The target is a transcriptional repressor from Cytophagales. Its site combines a mostly helical stretch near the N-terminus with neighbouring loops and strands, and the binder is a nanobody.

Target sequence: MNTDKLVGDLLHAHGLRKTQIRVEIIQQFMESDFGLRASEIINSLKANHDRVTVYRALNSFEENGIIHKASEDANGVKYALCGNECSSDHHEDTHAHFVCDECQNTFCLDDVKIPQPKVSDELTVNQVTFTINGICKECKA

Starting nanobody: QVQLQESGGGLVQPGGSLRLSCAASGTGYGFNIYGWYRQAPGKERELVASILDSTNQNYAESVEGRFTISRDNVKNTLYLQMNSLKPEDTAMYYCRDFSRKSWGQGTQVTVSS

The two are predicted to dock like this:
């Protein structure tokens, strides 16, 4: 089943012009069970695109509420598709992310809610992240 | 937390109809892409329908014209209307929010002569 039209409509709804690279990247996220790094996306693209083009697309998707940062380590950022809570004016992540220390797969823990810290009204909270590092079911076996 | 729960499966004769439901608790369906998958015994899970909104749907060739995907943002519910059912439609049916990475237990649809 071809999702090209639906991805194009998603891009338009988020204020972005449809391009081949944007469609391909979003399709990668739709097909993956896990969060993705830019390097994984580059390696899976059908067309040969340079790294700068991929990073620009990812930044544009994050700014427009299509993806969010799921984790970040020394090897870079992993991204995941946003749920209903991501908007153009801020990215509220209402669930935790799990990172497997063995296979590096990163996925959402929808059942684990992020505690919302109560901070002074003098502070502006832009982001709260909650990452659990451990060994996933597949790697424990 | 938000979870997706499938219902509406059952046993039906060829040519019959069923409507599957997928309820989401909490916030409603936004601009995300949602879909229905099915998996027959011994086969790979396949995407049969997907939806962004009321005007943006896509269907597998095997179900086009017979199945209709829809969403009700007031009830926070995704539907799959299945008409003119065939024995080859027998499968476990799952709904998916493409921003979520888990699968539910699904709802069984059995079409038997």
């Amino acid at each position: 089943m071809n999702t090209d039209k639906l991805v194009g409509d998603l891009l338009h709804a988020h204020g972005l012009r449809k391009t081949q690279i944007r469609v391909e990247i979003i399709q990668q996220f739709m097909e993956s069970d896990f969060g993705l790094r830019a390097s994984e996306i580059i390696n899976s693209l059908k067309a040969n695109h340079d790294r700068v083009t991929v990073y620009r697309a990812l930044n544009s998707f994050e700014e427009n509420g299509i993806i969010h940062k799921a984790s970040e380590d020394a090897n870079g950022v992993k991204y995941a598709l946003c749920g209903n809570e991501c908007s153009s004016d801020h990215h509220e992540d209402t669930h935790a992310h799990f990172v497997c220390d063995e296979c590096q797969n990163t996925f959402c823990l929808d059942d684990v809610k992020i505690p919302q810290p109560k901070v002074s009204d003098e502070l502006t909270v832009n982001q709260v992240t909650f990452t659990i590092n451990g060994i996933c079911k597949e790697c424990k076996a | 937390q938000v979870q997706l729960q499938e219902s509406g499966g059952g046993l039906v004769q060829p040519g019959g109809s069923l409507r599957l439901s997928c309820a989401a608790s909490g916030t409603g369906y936004g601009f995300n892409i949602y879909g229905w998958y099915r998996q027959a015994p011994g086969k790979e899970r396949e995407l049969v329908a997907s939806i962004l909104d009321s005007t943006n749907q896509n269907y597998a060739e095997s179900v086009e014209g017979r199945f209709t995907i829809s969403r009700d943002n007031v009830k926070n519910t995704l539907y799959l209307q299945m008409n003119s059912l065939k024995p080859e439609d027998t499968a476990m049916y799952y709904c998916r929010d493409f921003s979520r990475k888990s699968w539910g237990q699904g709802t069984q649809v059995t079409v038997s002569s």

All structures and binding outcomes here are predicted by computation, and none is measured. Residues are numbered sequentially along each chain, without an antibody numbering scheme.

At the start, binder I33 and L52 cover target L6, D9 and L10, while binder L47 and N58 meet target M1. In CDR3, F98 rests against target M30, and R96 and R100 form salt bridges with target D33 and D110, respectively. Each candidate is made from and compared with the reference, the best design so far.

The first candidate, Y29→S with F31→Y in CDR1, is neither a better nor a poorer predicted binder. Binder F31 only grazes target L10, whereas Y31 lies against target H14 and N84. Position 29 stays at the fringe, near target N84. The added packing brings no net gain, and the starting design remains the reference.

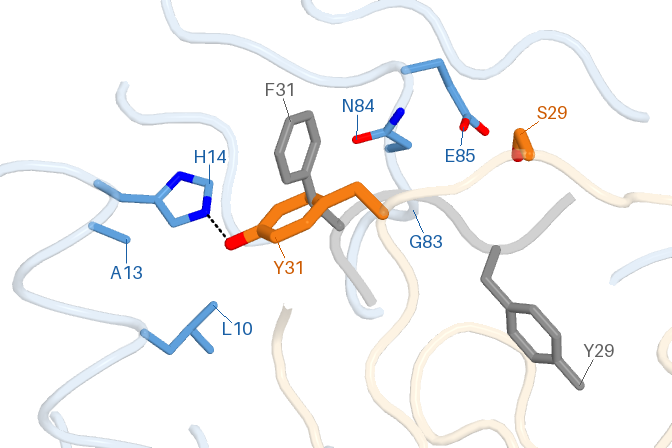
F31→Y and Y29→S, with the old binder laid onto the new pose, old side chains in gray, new ones in orange, and target residues including L10, H14 and N84 in blue. Throughout, dashed lines are the polar contacts of just the one model drawn; the discussion ignores those that don't recur across predictions.

Pairing F31→Y with N58→Y gives a poorer predicted binder. In the reference, binder N58 in CDR2 touches target M1 and hydrogen-bonds to the backbone of target N2. The candidate cannot be placed reliably, so neither tyrosine can be singled out as the cause.

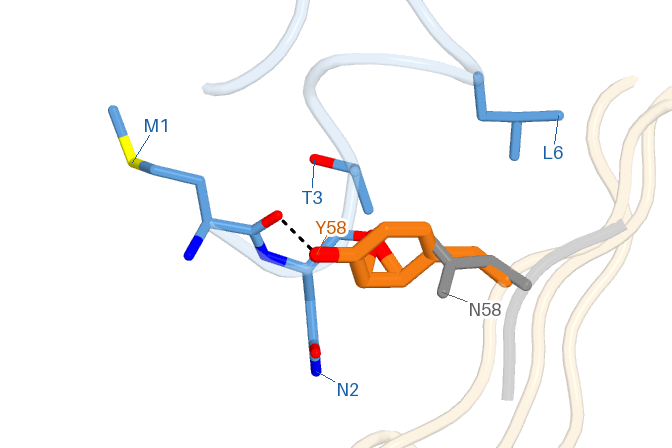
N58→Y beside target M1, N2, T3 and L6.

S99→L, alone in CDR3, makes the nanobody a poorer predicted binder. Binder S99 hydrogen-bonds to the backbone of target C82. Leucine has no hydroxyl and needs more room, so it may fit badly against this loop, though there is no dependable pose to confirm that.

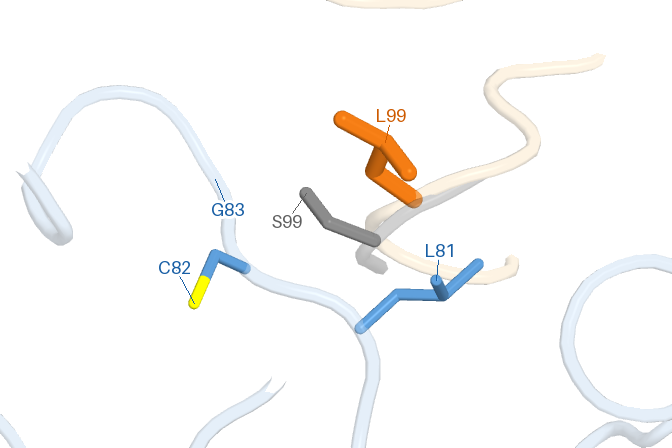
S99→L beside target L81, C82 and G83.

With Q57→I and Y59→F in CDR2, the candidate is a poorer predicted binder. Binder Q57 and Y59 only brush target L6 and M1, respectively. Both edits remove polar groups and the pose becomes uncertain, but such light contacts do not explain the loss.

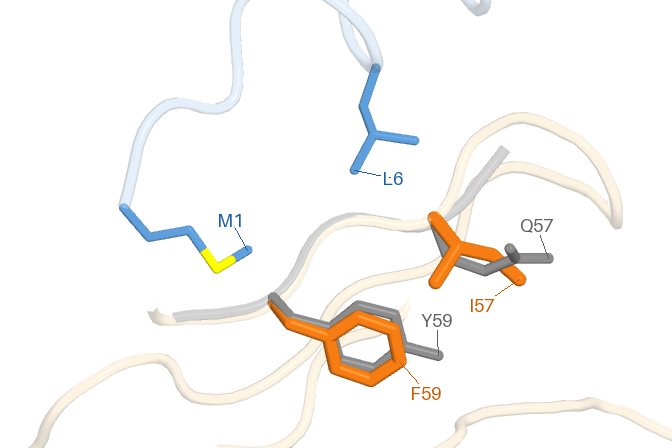
Q57→I and Y59→F near target M1 and L6, with the candidate laid onto the reference pose.

Combining N56→I with Q57→I also yields a poorer predicted binder, with no trustworthy placement. Binder N56 hydrogen-bonds to target K5 and leans on target D9. Isoleucine cannot keep that bond and may suit these charged neighbours less well, although Q57→I could equally be responsible.

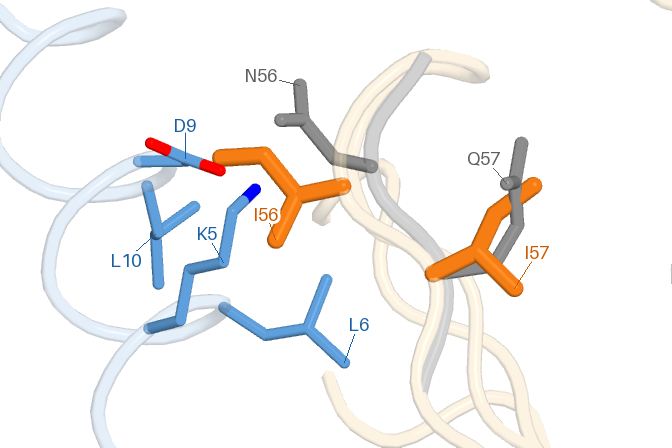
N56→I and Q57→I near target K5, L6, D9 and L10, overlaid on the reference pose.

N32→Y with T55→V leaves predicted binding about the same. Binder N32 in CDR1 skims target G83 and N84, while Y32 packs against both, reaches target L10 and hydrogen-bonds to target H14. Position 55 makes no lasting contact in either form. The pose shifts, and among other changes binder N58 trades its hold on target M1 and N2 for a bond to target D9. Gains and losses may cancel, and the edits are not kept.

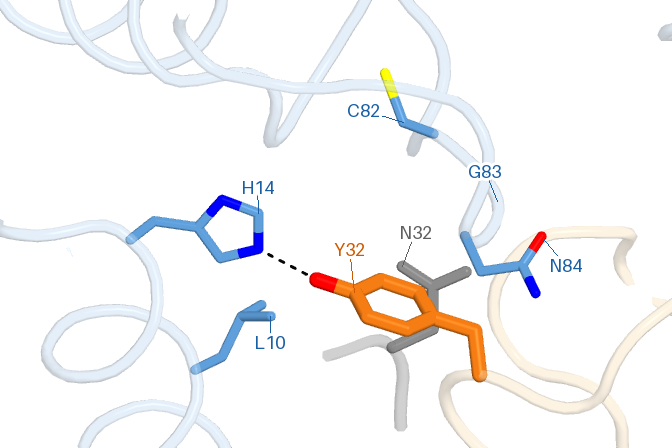
N32→Y among target L10, H14, G83 and N84.

A candidate carrying Y29→S and L52→R is a poorer predicted binder. Binder L52 in CDR2 lies across target D9 and L10. Arginine might pair with the aspartate in principle, but it replaces a compact hydrophobic partner for the leucine. That is a plausible cost, though the pose is unresolved and the edit is not tested alone.

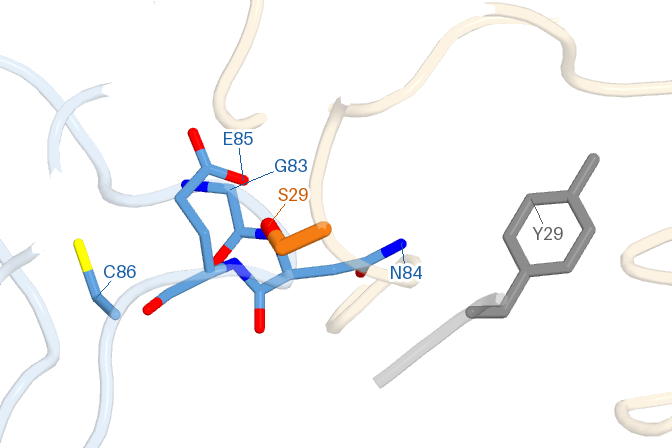
Y29→S near target G83, N84, E85 and C86, with the candidate superposed on the reference pose.

S54→D and N58→Y together produce a better predicted binder, which becomes the reference. Neither residue at position 54 holds a steady contact. Binder Y58 gives up the asparagine's bond to target N2, but spreads over target M1, K5 and L6 and hydrogen-bonds to target D9, against which binder N56 no longer packs. A ring tipped with a hydroxyl seems well suited to this partly nonpolar, partly charged surface. Context matters, however, since the same edit fares worse alongside F31→Y.

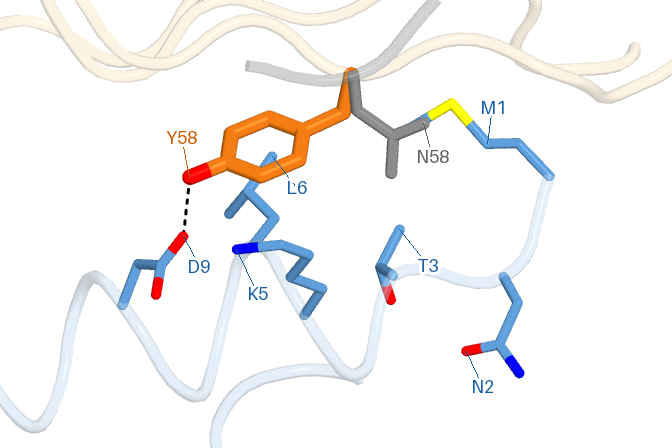
N58→Y with target M1, N2, K5, L6 and D9.

Next, Y29→S with F31→L gives a better predicted binder, and both edits are carried forward. Binder Y29 has a backbone hydrogen bond to target N84, and F31 lightly touches target G83 and N84. Their smaller replacements make only glancing contact with N84, so the contacts leave the gain unexplained.

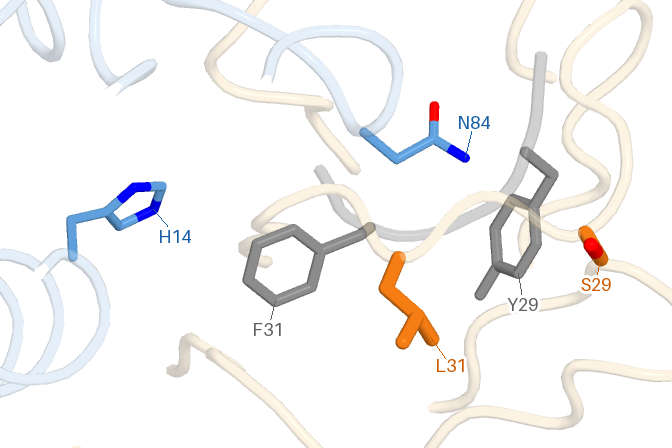
F31→L and Y29→S near target H14 and N84.

Introducing S50→G and S99→K makes a far poorer predicted binder, for which no reliable pose emerges. Binder S50 sits close to target M1 and L6, and S99 now lightly touches target L81, C82, G83 and C108. Glycine may loosen CDR2, while lysine may be too long or too charged for the space beside target L81.

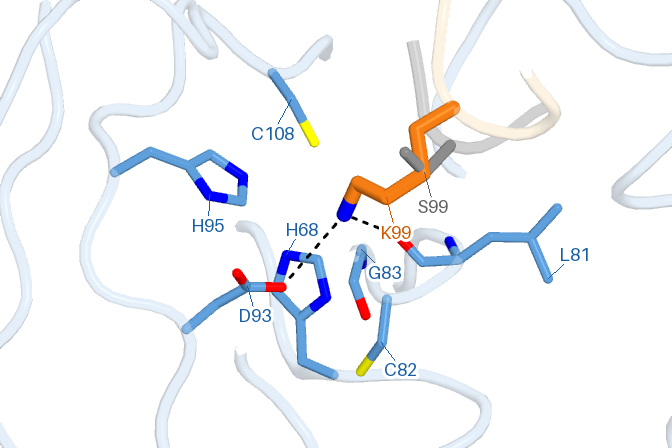
S99→K with target L81, C82, G83, D93 and C108.

The S50→W and F98→V candidate is likewise a far poorer predicted binder. Tryptophan puts a bulky ring where a serine just reaches target M1 and L6, and valine removes the ring that covers target M30. Crowding at one spot or lost packing at the other could account for this, but the placement is too uncertain to tell.

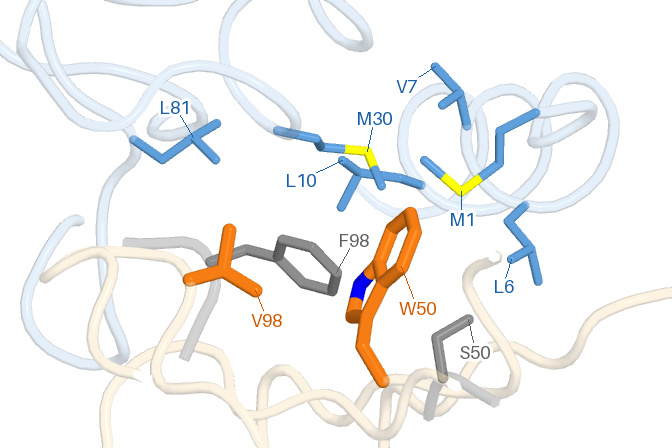
S50→W and F98→V with target M1, L6, L10 and M30.

N56→I plus Y58→T results in a far poorer predicted binder. Binder I56 gains packing against target D9, but T58 scarcely reaches target M1, K5 and L6 and lacks the tyrosine's bond to D9. Binder N32 also loses a hydrogen bond to the backbone of target N84. Removing the ring is the likelier cause, although both candidates containing I56 fare badly.

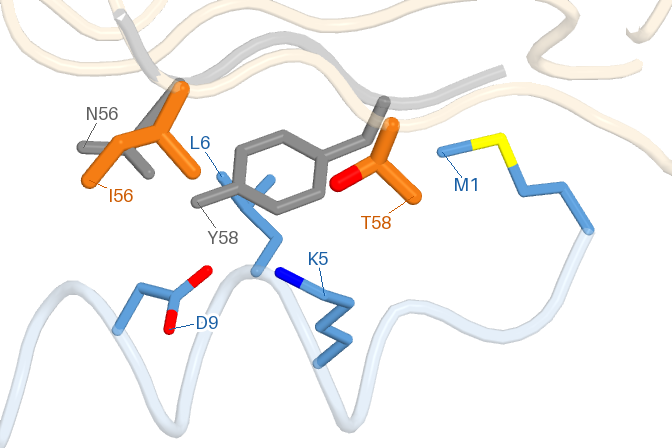
Y58→T and N56→I beside target M1, K5, L6 and D9.

On its own, S99→V makes a better predicted binder and sets a new reference. Like the serine, V99 only lightly touches target L81, C82 and G83. Elsewhere, binder I33 gains packing against target L6, and binder R96 loses a bond to the backbone of target M30. A short, branched, nonpolar side chain may fit where leucine and lysine are too long, though leucine is tested on an earlier reference and lysine with a second edit.

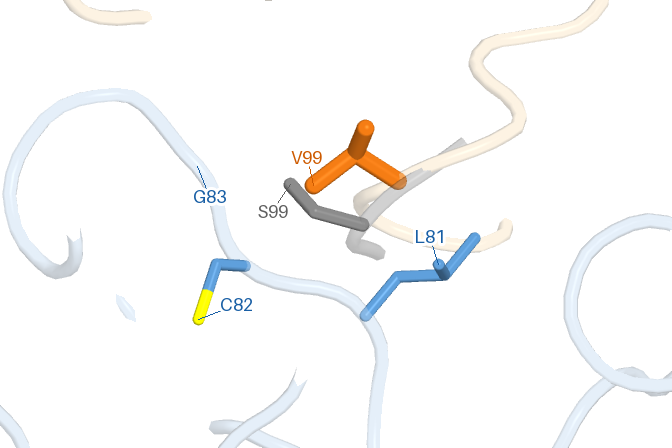
S99→V next to target L81, C82 and G83.

With L31→Y and N56→E, the nanobody is a better predicted binder, and both edits are kept. Binder L31 rests on target H14 in the current reference. Y31 extends across target L10, H14, I66 and C82 and hydrogen-bonds to the I66 backbone. Binder E56 brings a negative charge close to target D9, which would normally be unfavorable, so the ring is the more plausible source of the gain. Meanwhile, binder I33 exchanges target L10 for M30, binder K101 gains a bond to the M30 backbone, and binder R100 loses its salt bridge to target D110.

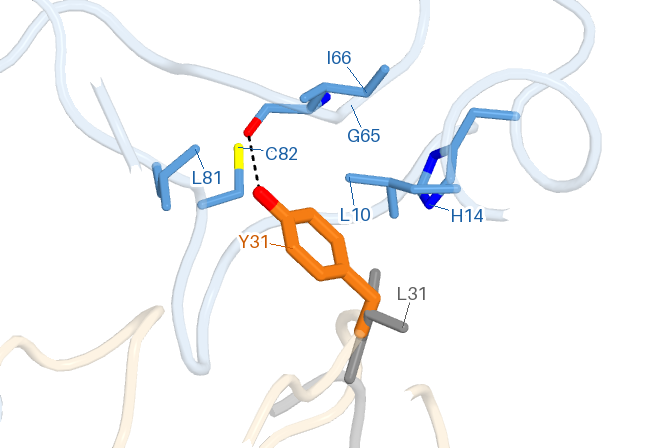
L31→Y among target L10, H14, I66 and C82.

G28→T with Y58→F is a poorer predicted binder. Binder T28 adds a backbone hydrogen bond to target N84. F58, lacking the hydroxyl, loses the bond to target D9 and moves from target M1, K5 and L6 to N2. Binder Q57 picks up contacts with target K5, L6 and D9, apparently without making up the difference. This suggests that the hydroxyl helps seat the ring.

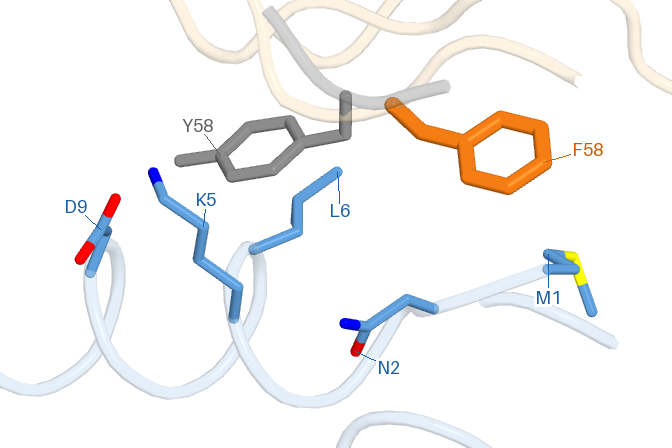
Y58→F beside target M1, N2, K5, L6 and D9.

Making Y31→F and F98→L gives a comparable predicted binder, so the reference stands. Binder F31 loses the bond to the target I66 backbone but still covers target L10, H14 and I66, with L81 replacing C82. Binder L98 packs against target M30 as the phenylalanine does, and binder R96 regains its bond to that residue's backbone. The ring at 31 appears to matter more than its hydroxyl, and 98 seems not to need an aromatic.

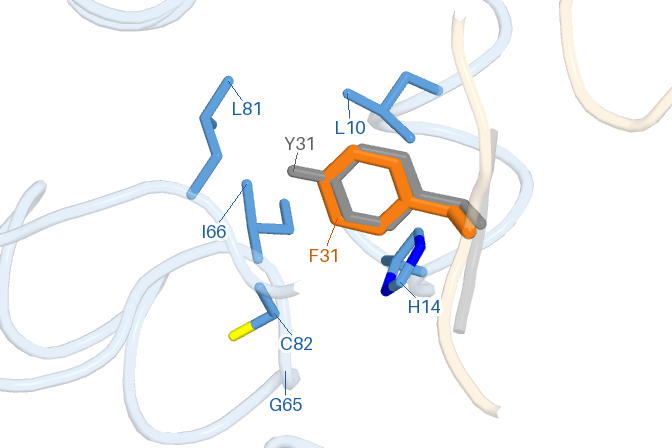
Y31→F among target L10, H14, I66, L81 and C82.

Y58→L combined with K101→R yields a poorer predicted binder. Binder L58 touches target M1, T3 and L6 but cannot hydrogen-bond to target D9. Binder K101 bonds to the backbone of target F29, M30 and S32, whereas R101 only lies against target D33 and F34. Lysine's compact ammonium group may suit that cluster of carbonyls better. Both edits remove hydrogen bonds, so either could be responsible, and gains elsewhere, such as binder L52 meeting target L6, do not compensate.

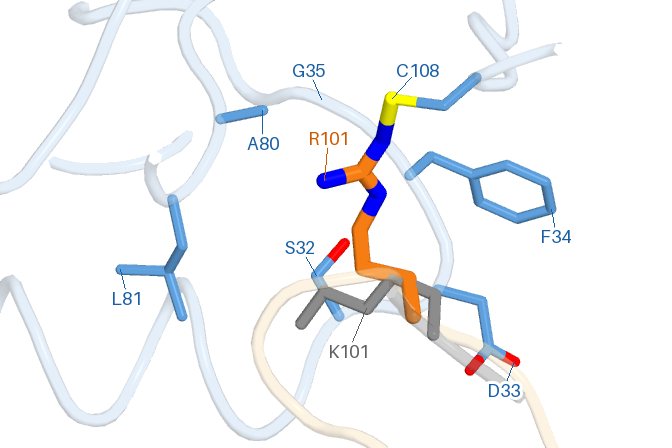
K101→R beside target S32, D33 and F34.

The best design overall is the L31→Y and N56→E candidate, which differs from the start by Y29→S, F31→Y, S54→D, N56→E, N58→Y and S99→V. It is a far better predicted binder than the starting nanobody, and its interface is modelled with moderate confidence.

Its sequence: QVQLQESGGGLVQPGGSLRLSCAASGTGSGYNIYGWYRQAPGKERELVASILDDTEQYYAESVEGRFTISRDNVKNTLYLQMNSLKPEDTAMYYCRDFVRKSWGQGTQVTVSS

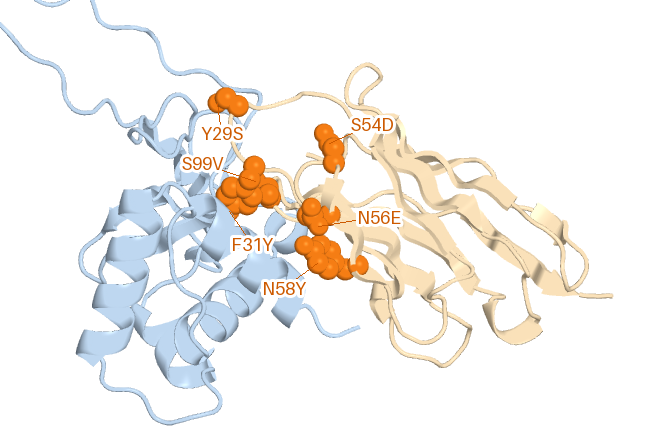
The whole final complex, with the target in pale blue, the binder in pale orange and side chains that differ from the start as orange spheres.

The predictions favor two aromatic anchors on the binder. Position 58 prefers tyrosine, with its ring over target M1, K5 and L6 and its hydroxyl at target D9. Position 31 takes tyrosine or phenylalanine against target L10, H14 and I66. Both preferences are inferred from paired edits and depend on the surrounding sequence, since the two tyrosines alone make the starting design a poorer predicted binder.

Around these anchors, the models favor hydrophobic binder I33, L47 and L52 against target M1, L6, L10 and M30, with binder S29 and R100 bonding to target N84. In CDR3, they favor phenylalanine or leucine at 98 on target M30, arginine at 96 paired with target D33, and lysine at 101 against the nearby target backbone. Valine at 99, beside target L81, is the only gain traced to a single edit.

On the evidence of mostly paired edits, the binder changes to avoid are replacing Y58, putting long side chains at 99, glycine or tryptophan at 50, arginine at 52 or 101, and isoleucine at 56 or 57.